The target was a protein-tyrosine-phosphatase from Bacteroidota.

Target sequence: MIKVLFVCLGNICRSPLAEAIFNHKIEALGLGHKFKSDSAGTSDFHIGELPDERTLACAKRHNLTIQHRGRQVNRTDFRDFDYIIAMDDNNLRNLNLMKERYRFSEKQVFLMRSFVEGGDGLSVPDPYYGGEEGFEEIYRILDEAIDSFLNLVKETHQIYA

Starting binder sequence: MSEVLRRFKRLAATAGDDPDENRRELEEFEAMLERMVRQGRLRPSFAQALIMLGEEIRKRGEREAAERRAQ

Computed backbone of the complex, before any changes:
């Protein structure tokens, strides 16, 4: 069982959508029993909240299921997840501070767009203060990056349909 | 990223069964990553993470080969 955690700031826009895209892809590949995913935020701003209405609308347009309420990253996440994936450099910085504080210094944290050729160092932009077009943009970014991530993980762990 | 996937496949194929070839594959993989960092295609932190994944592939292959010999 490979466990994947997607992390953004508030856990209502980018990371719940990433989780939904990932789940859709692993189910389409017949790999749903090989993987477990979740999402979380670096902040406590939206604990217990449903995803942003625009996130839910974007998911619906793409036939994705979201069954998630906002939560904050905690110490056990660094113990339990094999891949912890930040949406932007601020998320990554905060996760690296948390893992050091929690004494998981050897734990690797990843940036979502690093898995795409030429994408290391690029962020999934925060769509919160923008319009609906921003949500479609992050969908396209995440769709591509999660495909690349899955290809790498499948080869790393020799997981095939 | 296709270059990384190709190297992962070779690391898996030689792990545990051909230690000398596996060591050479790991050395070539690390040299490729260093070149990609110099070219600005990767940051050093991601290259290090990829090295760690390559080591996991090698360790798994060694465990599997040892299990075969114990049968």
């Amino acid at each position: 069982m490979i466990k994947v955690l997607f992390v953004c700031l508030g856990n209502i826009c980018r990371s719940p959508l990433a989780e939904a895209i990932f789940n859709h892809k692993i189910e389409a590949l017949g790999l749903g029993h090989k993987f477990k995913s979740d999402s979380a935020g670096t902040s406590d701003f939206h604990i217990g909240e449903l995803p942003d209405e625009r996130t839910l609308a974007c998911a619906k347009r793409h036939n994705l299921t979201i069954q998630h309420r906002g939560r904050q990253v905690n110490r056990t996440d660094f113990r339990d997840f094999d891949y912890i994936i930040a949406m932007d450099d601020n998320n990554l910085r905060n996760l690296n501070l948390m893992k050091e504080r929690y004494r998981f210094s050897e734990k690797q944290v990843f940036l979502m767009r690093s898995f795409v050729e030429g994408g290391d160092g690029l962020s999934v932009p925060d769509p919160y203060y923008g319009g609906e077009e921003g949500f479609e943009e992050i969908y396209r970014i995440l769709d591509e990056a999660i495909d690349s991530f899955l290809n790498l993980v499948k080869e790393t762990h020799q997981i095939y349909a | 990223m296709s270059e990384v996937l190709r190297r992962f496949k070779r690391l898996a194929a030689t792990a545990g069964d051909d230690p000398d070839e596996n060591r050479r594959e790991l050395e070539e993989f690390e040299a490729m990553l260093e070149r990609m960092v110099r070219q600005g295609r990767l940051r050093p932190s991601f290259a290090q993470a990829l090295i760690m994944l390559g080591e996991e592939i090698r360790k798994r292959g060694e465990r599997e080969a040892a299990e075969r010999r114990a049968q």

Every structure described here, and every gain, loss or absence of change in binding, was estimated by computation rather than measured.

The first candidate introduced Arg43Lys and Glu55Pro into the starting binder, which served as the initial reference, and was predicted to impair binding severely. In the reference, the binder's loop residue Arg43 formed salt bridges with target Asp89 and Asp120, whereas Glu55, in helix 3, had no stable contact. The candidate could not be placed reliably on the target. Proline lacks the backbone amide hydrogen that a helix requires, so disruption of helix 3 was a plausible cause, although the edits were not separated.

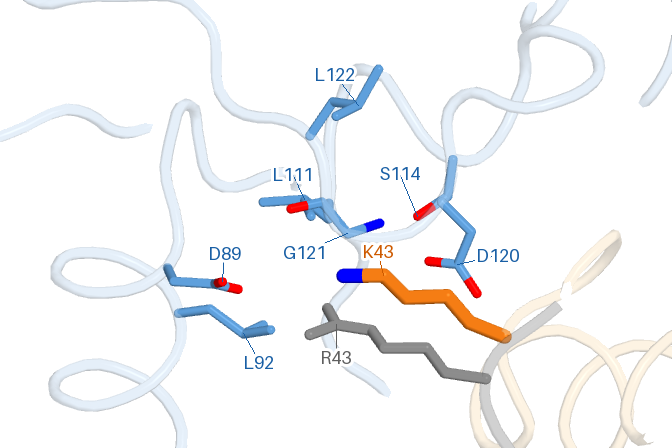
Arg43Lys, overlaid on the reference pose, with the old side chain in gray, the new one in orange and target residues including Asp89, Asp120 and Gly121 in blue. These views use one predicted model apiece and draw its polar contacts as dashes; the text goes by what most predictions agree on, which may be fewer bonds.

Combining Ala12Thr with Phe46Leu was also predicted to impair binding greatly. Binder Ala12, in helix 1, had only grazed target Gln158, but Phe46, in helix 3, had rested against target Phe110, Ser114, Phe115 and Asp120. No dependable arrangement of the complex emerged. Leucine remains hydrophobic but lacks the broad, flat ring of phenylalanine, which may have mattered on this partly aromatic surface.

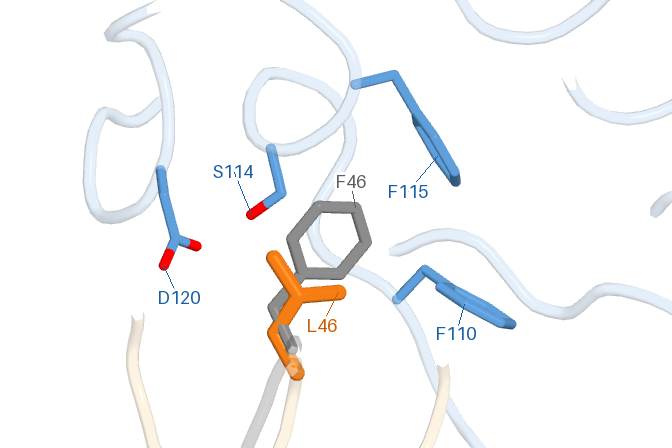
Phe46Leu beside target Phe110, Ser114, Phe115 and Asp120.

The candidate carrying Arg41His and Ala49Met was predicted to improve binding substantially. In the binder's loop, His41 gave up the salt bridge that arginine had made with target Glu117. In helix 3, Ala49 had touched target Gln108 and Phe110, whereas methionine reached across Phe110, Ser114, Phe115 and Leu152. The binder also shifted, bringing its Phe46 against target Val116 and Glu117 and its Met52 against Phe110, while its Met1 and Leu5 lost some contacts. A long, flexible, nonpolar side chain probably filled this largely hydrophobic patch better than a methyl group, though the gain belonged to the pair. Both edits were carried forward in the new reference.

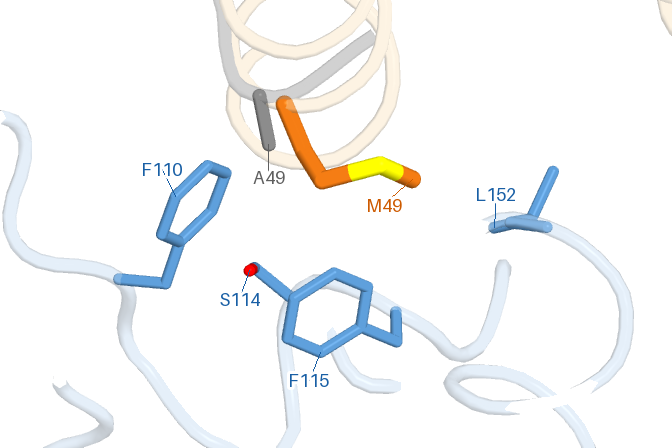
Ala49Met among target Phe110, Ser114, Phe115 and Leu152, with the old binder overlaid on the new pose.

Against this reference, Leu42Tyr with Arg43Val was predicted to impair binding sharply. These neighbouring binder loop residues had made modest contacts, Leu42 brushing target Glu117 and Arg43 now simply lying against Asp120. The candidate had no reliable bound position. A bulky ring next to a β-branched valine may have altered the loop's shape, but the contacts alone did not explain so large a loss.

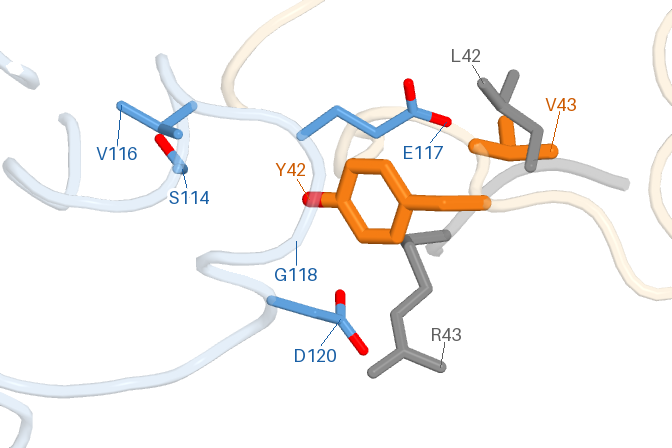
Leu42Tyr and Arg43Val, overlaid on the reference pose, near target Ser114, Val116, Glu117, Gly118 and Asp120.

Ser45Gln and Phe46Ile together produced a large predicted impairment of binding. Near the start of helix 3, binder Ser45 had hydrogen-bonded to target Asp120 and the backbone of Gly121, while Phe46 had covered target Phe115, Val116 and Glu117. The new complex was too uncertain for contacts to be assigned. Removal of the aromatic ring was again a possible cause, and isoleucine also branches close to the backbone, giving it a very different shape.

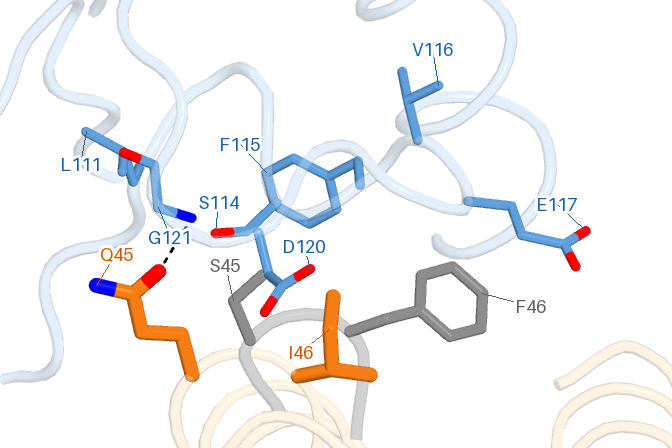
Ser45Gln and Phe46Ile with target residues including Phe115, Val116, Glu117, Asp120 and Gly121.

Phe46Leu, paired this time with Arg60Gln, was predicted to impair binding severely. Further along helix 3, binder Arg60 had hydrogen-bonded to the backbone of target Thr156 and lain against His157 and Gln158, contacts that the shorter, neutral glutamine might not sustain. No trustworthy placement was found. Similar losses with different accompanying edits strengthened the inference that leucine was a poor substitute for the binder's Phe46.

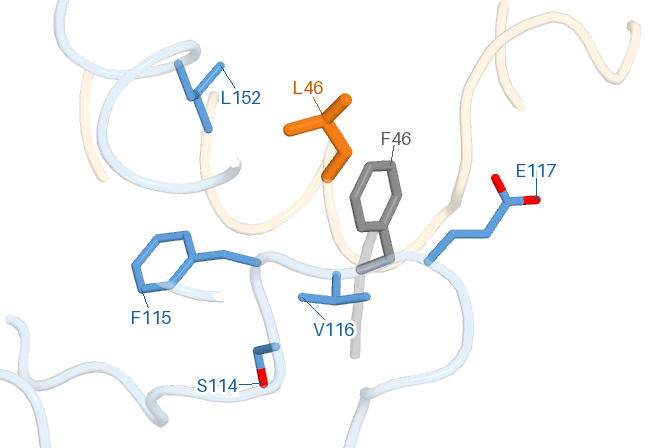
Phe46Leu next to target Ser114, Phe115, Val116, Glu117 and Leu152.

The edits Met49Ile and Leu53Met were predicted to impair binding. Within binder helix 3, Ile49 retained contact with target Ser114 and Phe115 but no longer reached Phe110 or Leu152. Binder Met53 kept the contacts of leucine with target Tyr83, Phe110 and Leu152 and added Val153 and Thr156. Broader contact at position 53 thus did not rescue the candidate, suggesting that position 49 needed the reach of methionine as well as its hydrophobicity.

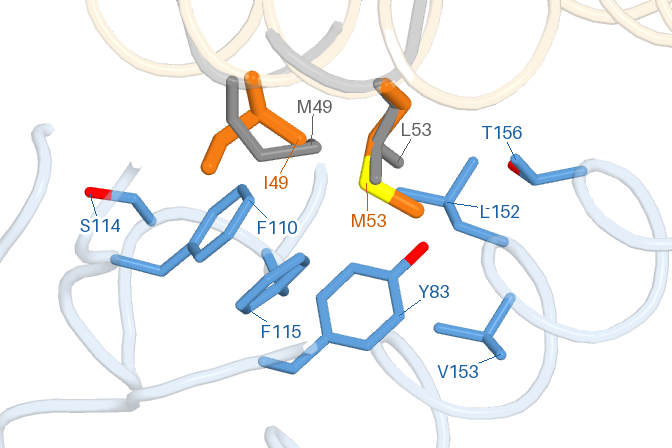
Leu53Met and Met49Ile against target Tyr83, Phe110, Ser114, Phe115, Leu152, Val153 and Thr156.

A candidate with Phe8Thr and Arg60Tyr was predicted to impair binding greatly. In binder helix 1, Phe8 had rested on target Leu152, whereas threonine only skimmed Thr156. Binder Tyr60 kept contact with target His157 and met Ile2 and Asp82, but lost the hydrogen bond to Thr156. Elsewhere, binder Glu55 and Glu56 gained hydrogen bonds to target Gln108, and Glu56 a salt bridge to target Lys107. These polar additions apparently could not offset the loss of the original contacts.

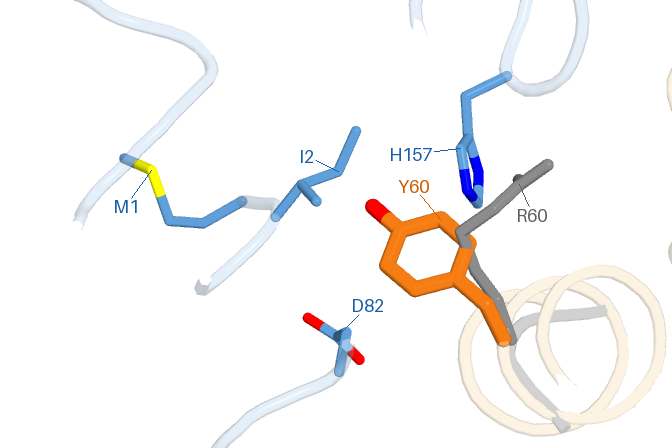
Arg60Tyr near target Met1, Ile2, Asp82 and His157, with the old binder overlaid on the new pose.

Predicted binding was heavily impaired by Arg43Gly with Leu53Val. In the reference, binder Arg43 had leaned on target Asp120, and Leu53 had sat among target Tyr83, Phe110 and Leu152. The candidate adopted no well-defined position. Valine may have been too short to span that hydrophobic cluster, and it favours helices less than leucine, while glycine could have loosened the loop.

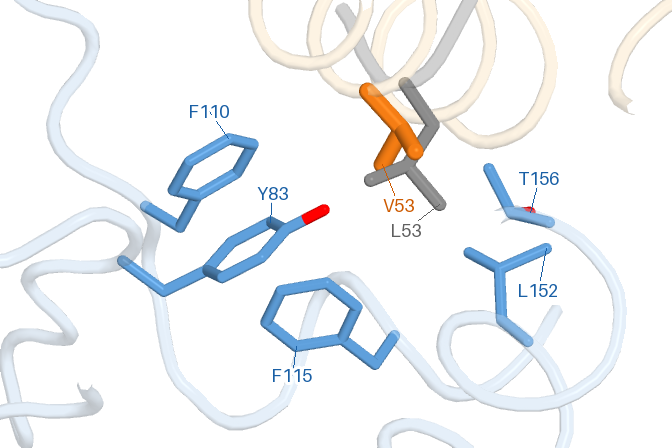
Leu53Val facing target Tyr83, Phe110, Phe115, Leu152 and Thr156.

Introducing Phe46Trp and Met49Tyr was predicted to impair binding drastically. The original binder residues, about one helical turn apart, both touched target Phe115 and between them covered much of the surrounding surface. With both enlarged, the complex could not be modelled with confidence. The bigger, rigid rings may have crowded this site, suggesting that its aromatic character did not make every aromatic side chain suitable.

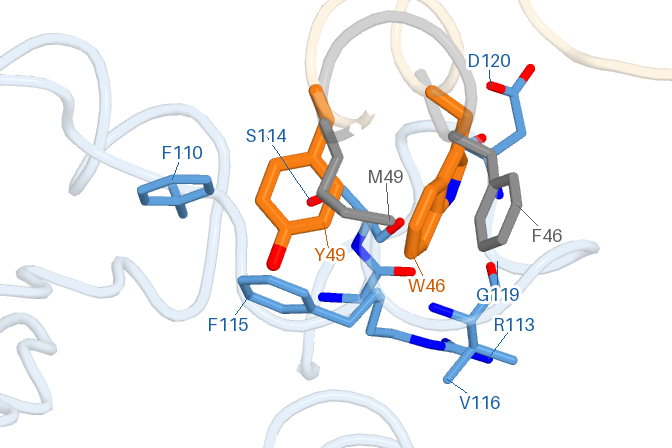
Phe46Trp and Met49Tyr, overlaid on the reference pose, with target residues including Phe110, Ser114, Phe115 and Val116.

For Ala12Asn with Ser45Tyr, the prediction was a large impairment of binding. Binder Ala12 had lightly touched target Glu155, Thr156 and Gln158, and asparagine settled against Glu155. Binder Tyr45 lay on target Asp120 and Gly121 without the hydrogen bonds of serine, and binder Ile57 lost contact with target Thr156. Added bulk at either edited position may have disturbed the seating of helix 3.

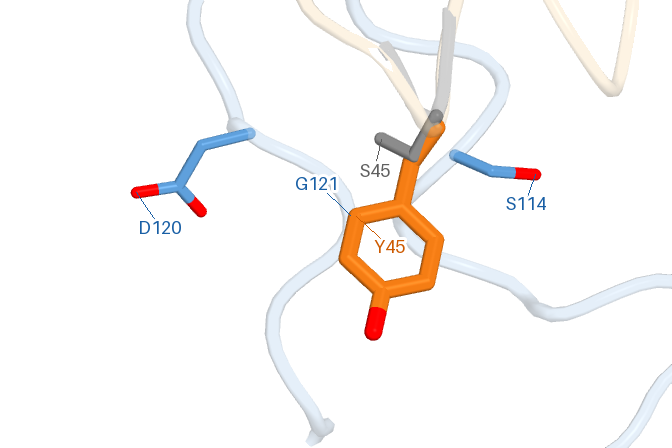
Ser45Tyr alongside target Ser114, Asp120 and Gly121.

Ala12Lys and Arg43Tyr were likewise predicted to impair binding severely. Lysine replaced a small binder residue lying close to target Glu155, Thr156 and Gln158, and tyrosine removed a positive charge beside target Asp120. No credible bound arrangement remained. Threonine, asparagine and lysine at binder position 12 had all accompanied large losses, consistent with limited room there, although each came with another edit.

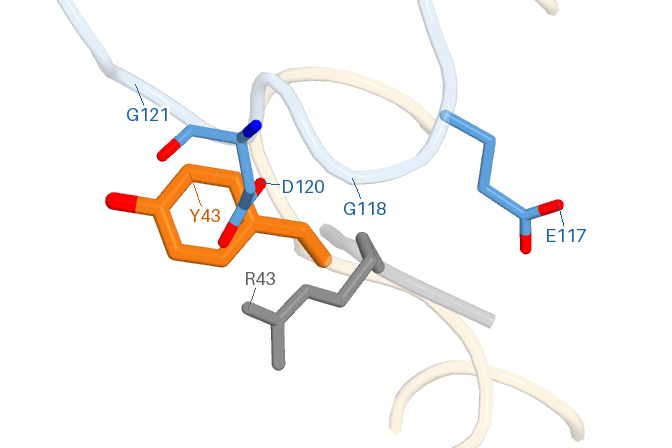
Arg43Tyr, overlaid on the reference pose, near target Glu117, Gly118, Asp120 and Gly121.

The combination of Gly16Ser and Ser45Glu was predicted to improve binding. Binder position 16, in helix 1, had no persistent target contact before or after. At position 45, glutamate exchanged the hydrogen bonds to target Asp120 and Gly121 for packing against Leu122. Binder Arg43 left Asp120 and hydrogen-bonded to the target backbone at Val116 and Gly121, while binder Ser2 gained a hydrogen bond to target Glu117. The benefit may have come from this rearrangement or from replacing a flexible glycine in a helix. This candidate, with both edits, became the reference.

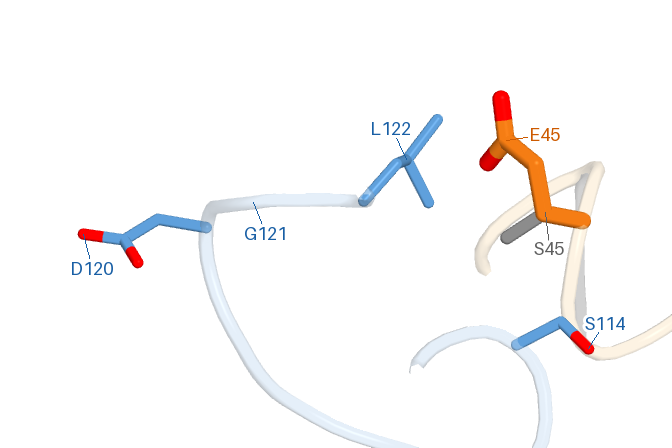
Ser45Glu beside target Ser114, Asp120, Gly121 and Leu122.

Leu5Val with Leu42Met was predicted to impair binding greatly. In binder helix 1, Leu5 had only grazed target Glu117 and Leu152, whereas valine pressed against Asn151 and Leu152. The faint contact of binder residue 42 moved from target Glu117 to Asp120. The binder shifted as a whole, its Met1 regaining contacts with target Phe115, Glu117 and Leu152 while its Ser2 and Arg43 lost their hydrogen bonds. These conservative edits appeared to favour a poorer seating that partly resembled the starting one.

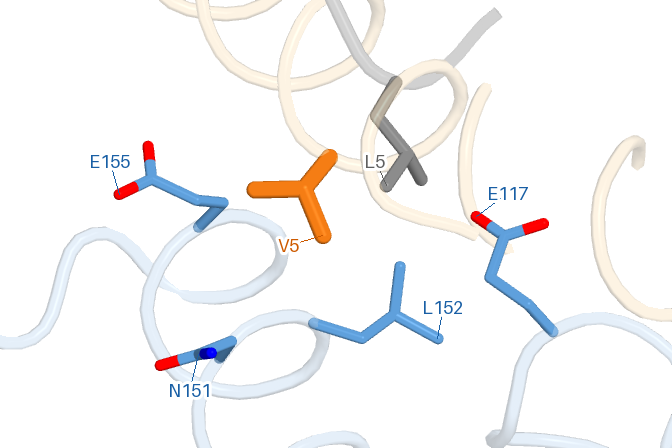
Leu5Val with target Glu117, Asn151, Leu152 and Glu155.

A severe impairment of binding was predicted for Glu21Arg with Glu55Pro. Neither binder Glu21, in helix 2, nor Glu55, in helix 3, had engaged the target steadily, yet the candidate could not be positioned reliably. Direct contacts therefore offered no explanation. As in the earlier candidate containing Pro55, distortion of the helix that carried most of the interface was a reasonable inference, though the charge reversal might have contributed.

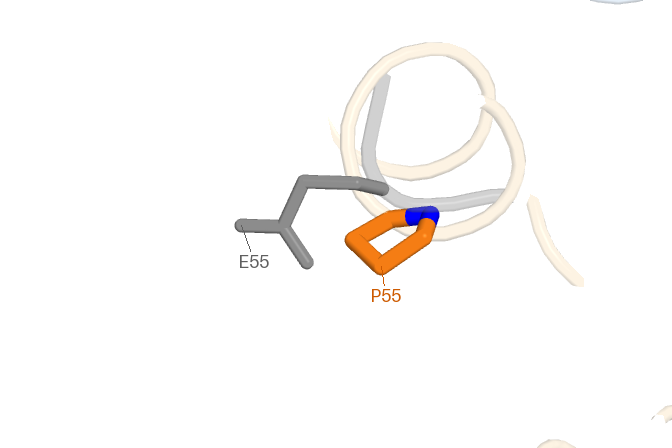
Glu55Pro, overlaid on the reference pose, with no target residue near enough to be drawn.

Arg43Lys and Glu45Ser were predicted to leave binding essentially unchanged, and the reference was retained. Binder Lys43 lost the hydrogen bonds to the target backbone and merely brushed Asp120, while Ser45 left target Leu122 for a slight contact with Ser114. Binder Ser2 lost its hydrogen bond to target Glu117, and binder Glu56 gained one to target Gln108. These polar contacts thus seemed exchangeable, which cautioned against crediting the earlier gain to Glu45 alone.

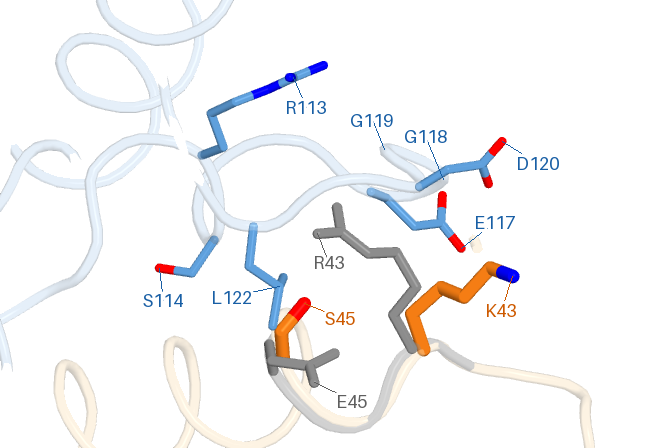
Arg43Lys and Glu45Ser near target residues including Ser114, Glu117, Asp120 and Leu122.

The candidate bearing Ala13Ser and Ile57Leu was predicted to impair binding sharply. Binder Ala13, in helix 1, had been in marginal contact with target Gln158, and Ile57, in helix 3, had rested on target Thr156. The modelling gave no dependable complex. The different branching of leucine may have spoiled that fit, or serine may have weakened helix 1, but the contacts did not account for the size of the effect.

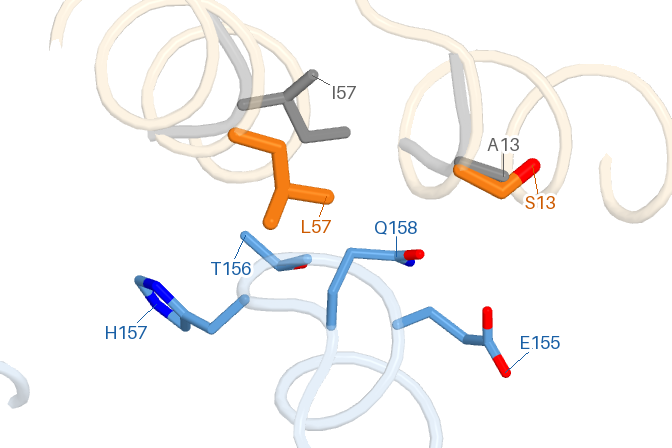
Ile57Leu and Ala13Ser, overlaid on the reference pose, beside target Glu155, Thr156, His157 and Gln158.

The best design overall therefore carried Gly16Ser, Arg41His, Ser45Glu and Ala49Met. Together these edits were predicted to improve binding greatly over the starting binder, and the interface was modelled with confidence.

Final binder sequence: MSEVLRRFKRLAATASDDPDENRRELEEFEAMLERMVRQGHLRPEFAQMLIMLGEEIRKRGEREAAERRAQ

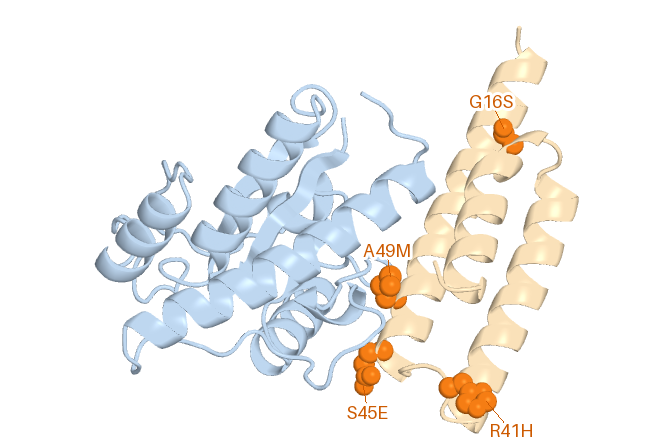
The whole final complex, with the target in pale blue, the binder in pale orange and the side chains that differ from the start as orange spheres.

Taken together, the predictions favoured a binder that presented an intact helix 3 to the hydrophobic surface around target Tyr83, Phe110, Phe115 and Leu152. The preferred binder residues were phenylalanine at position 46, against target Phe115, Val116 and Glu117; a long, flexible methionine at 49, spanning target Phe110, Phe115 and Leu152; and leucine at 53, against target Tyr83, Phe110 and Leu152. Around this core, binder Phe8 covered target Leu152, Met52 met target Gln108 and Phe110, and Ile57 and Arg60 engaged the target stretch from Thr156 to Gln158. At the polar edge, binder positions 43 and 45 served about equally well as arginine with glutamate or lysine with serine.

The predictions disfavoured proline within helix 3, aliphatic residues or tryptophan at binder position 46, isoleucine or tyrosine at 49, and enlargement of Ala12. Candidates that replaced the binder's Phe8, Leu42, Leu53 or Arg60, or removed the positive charge at 43, also fared poorly. Because edits were always made in pairs, these preferences remained inferences, but they pointed to closely fitting nonpolar side chains on a stable helix as more valuable for predicted binding than additional polar contacts.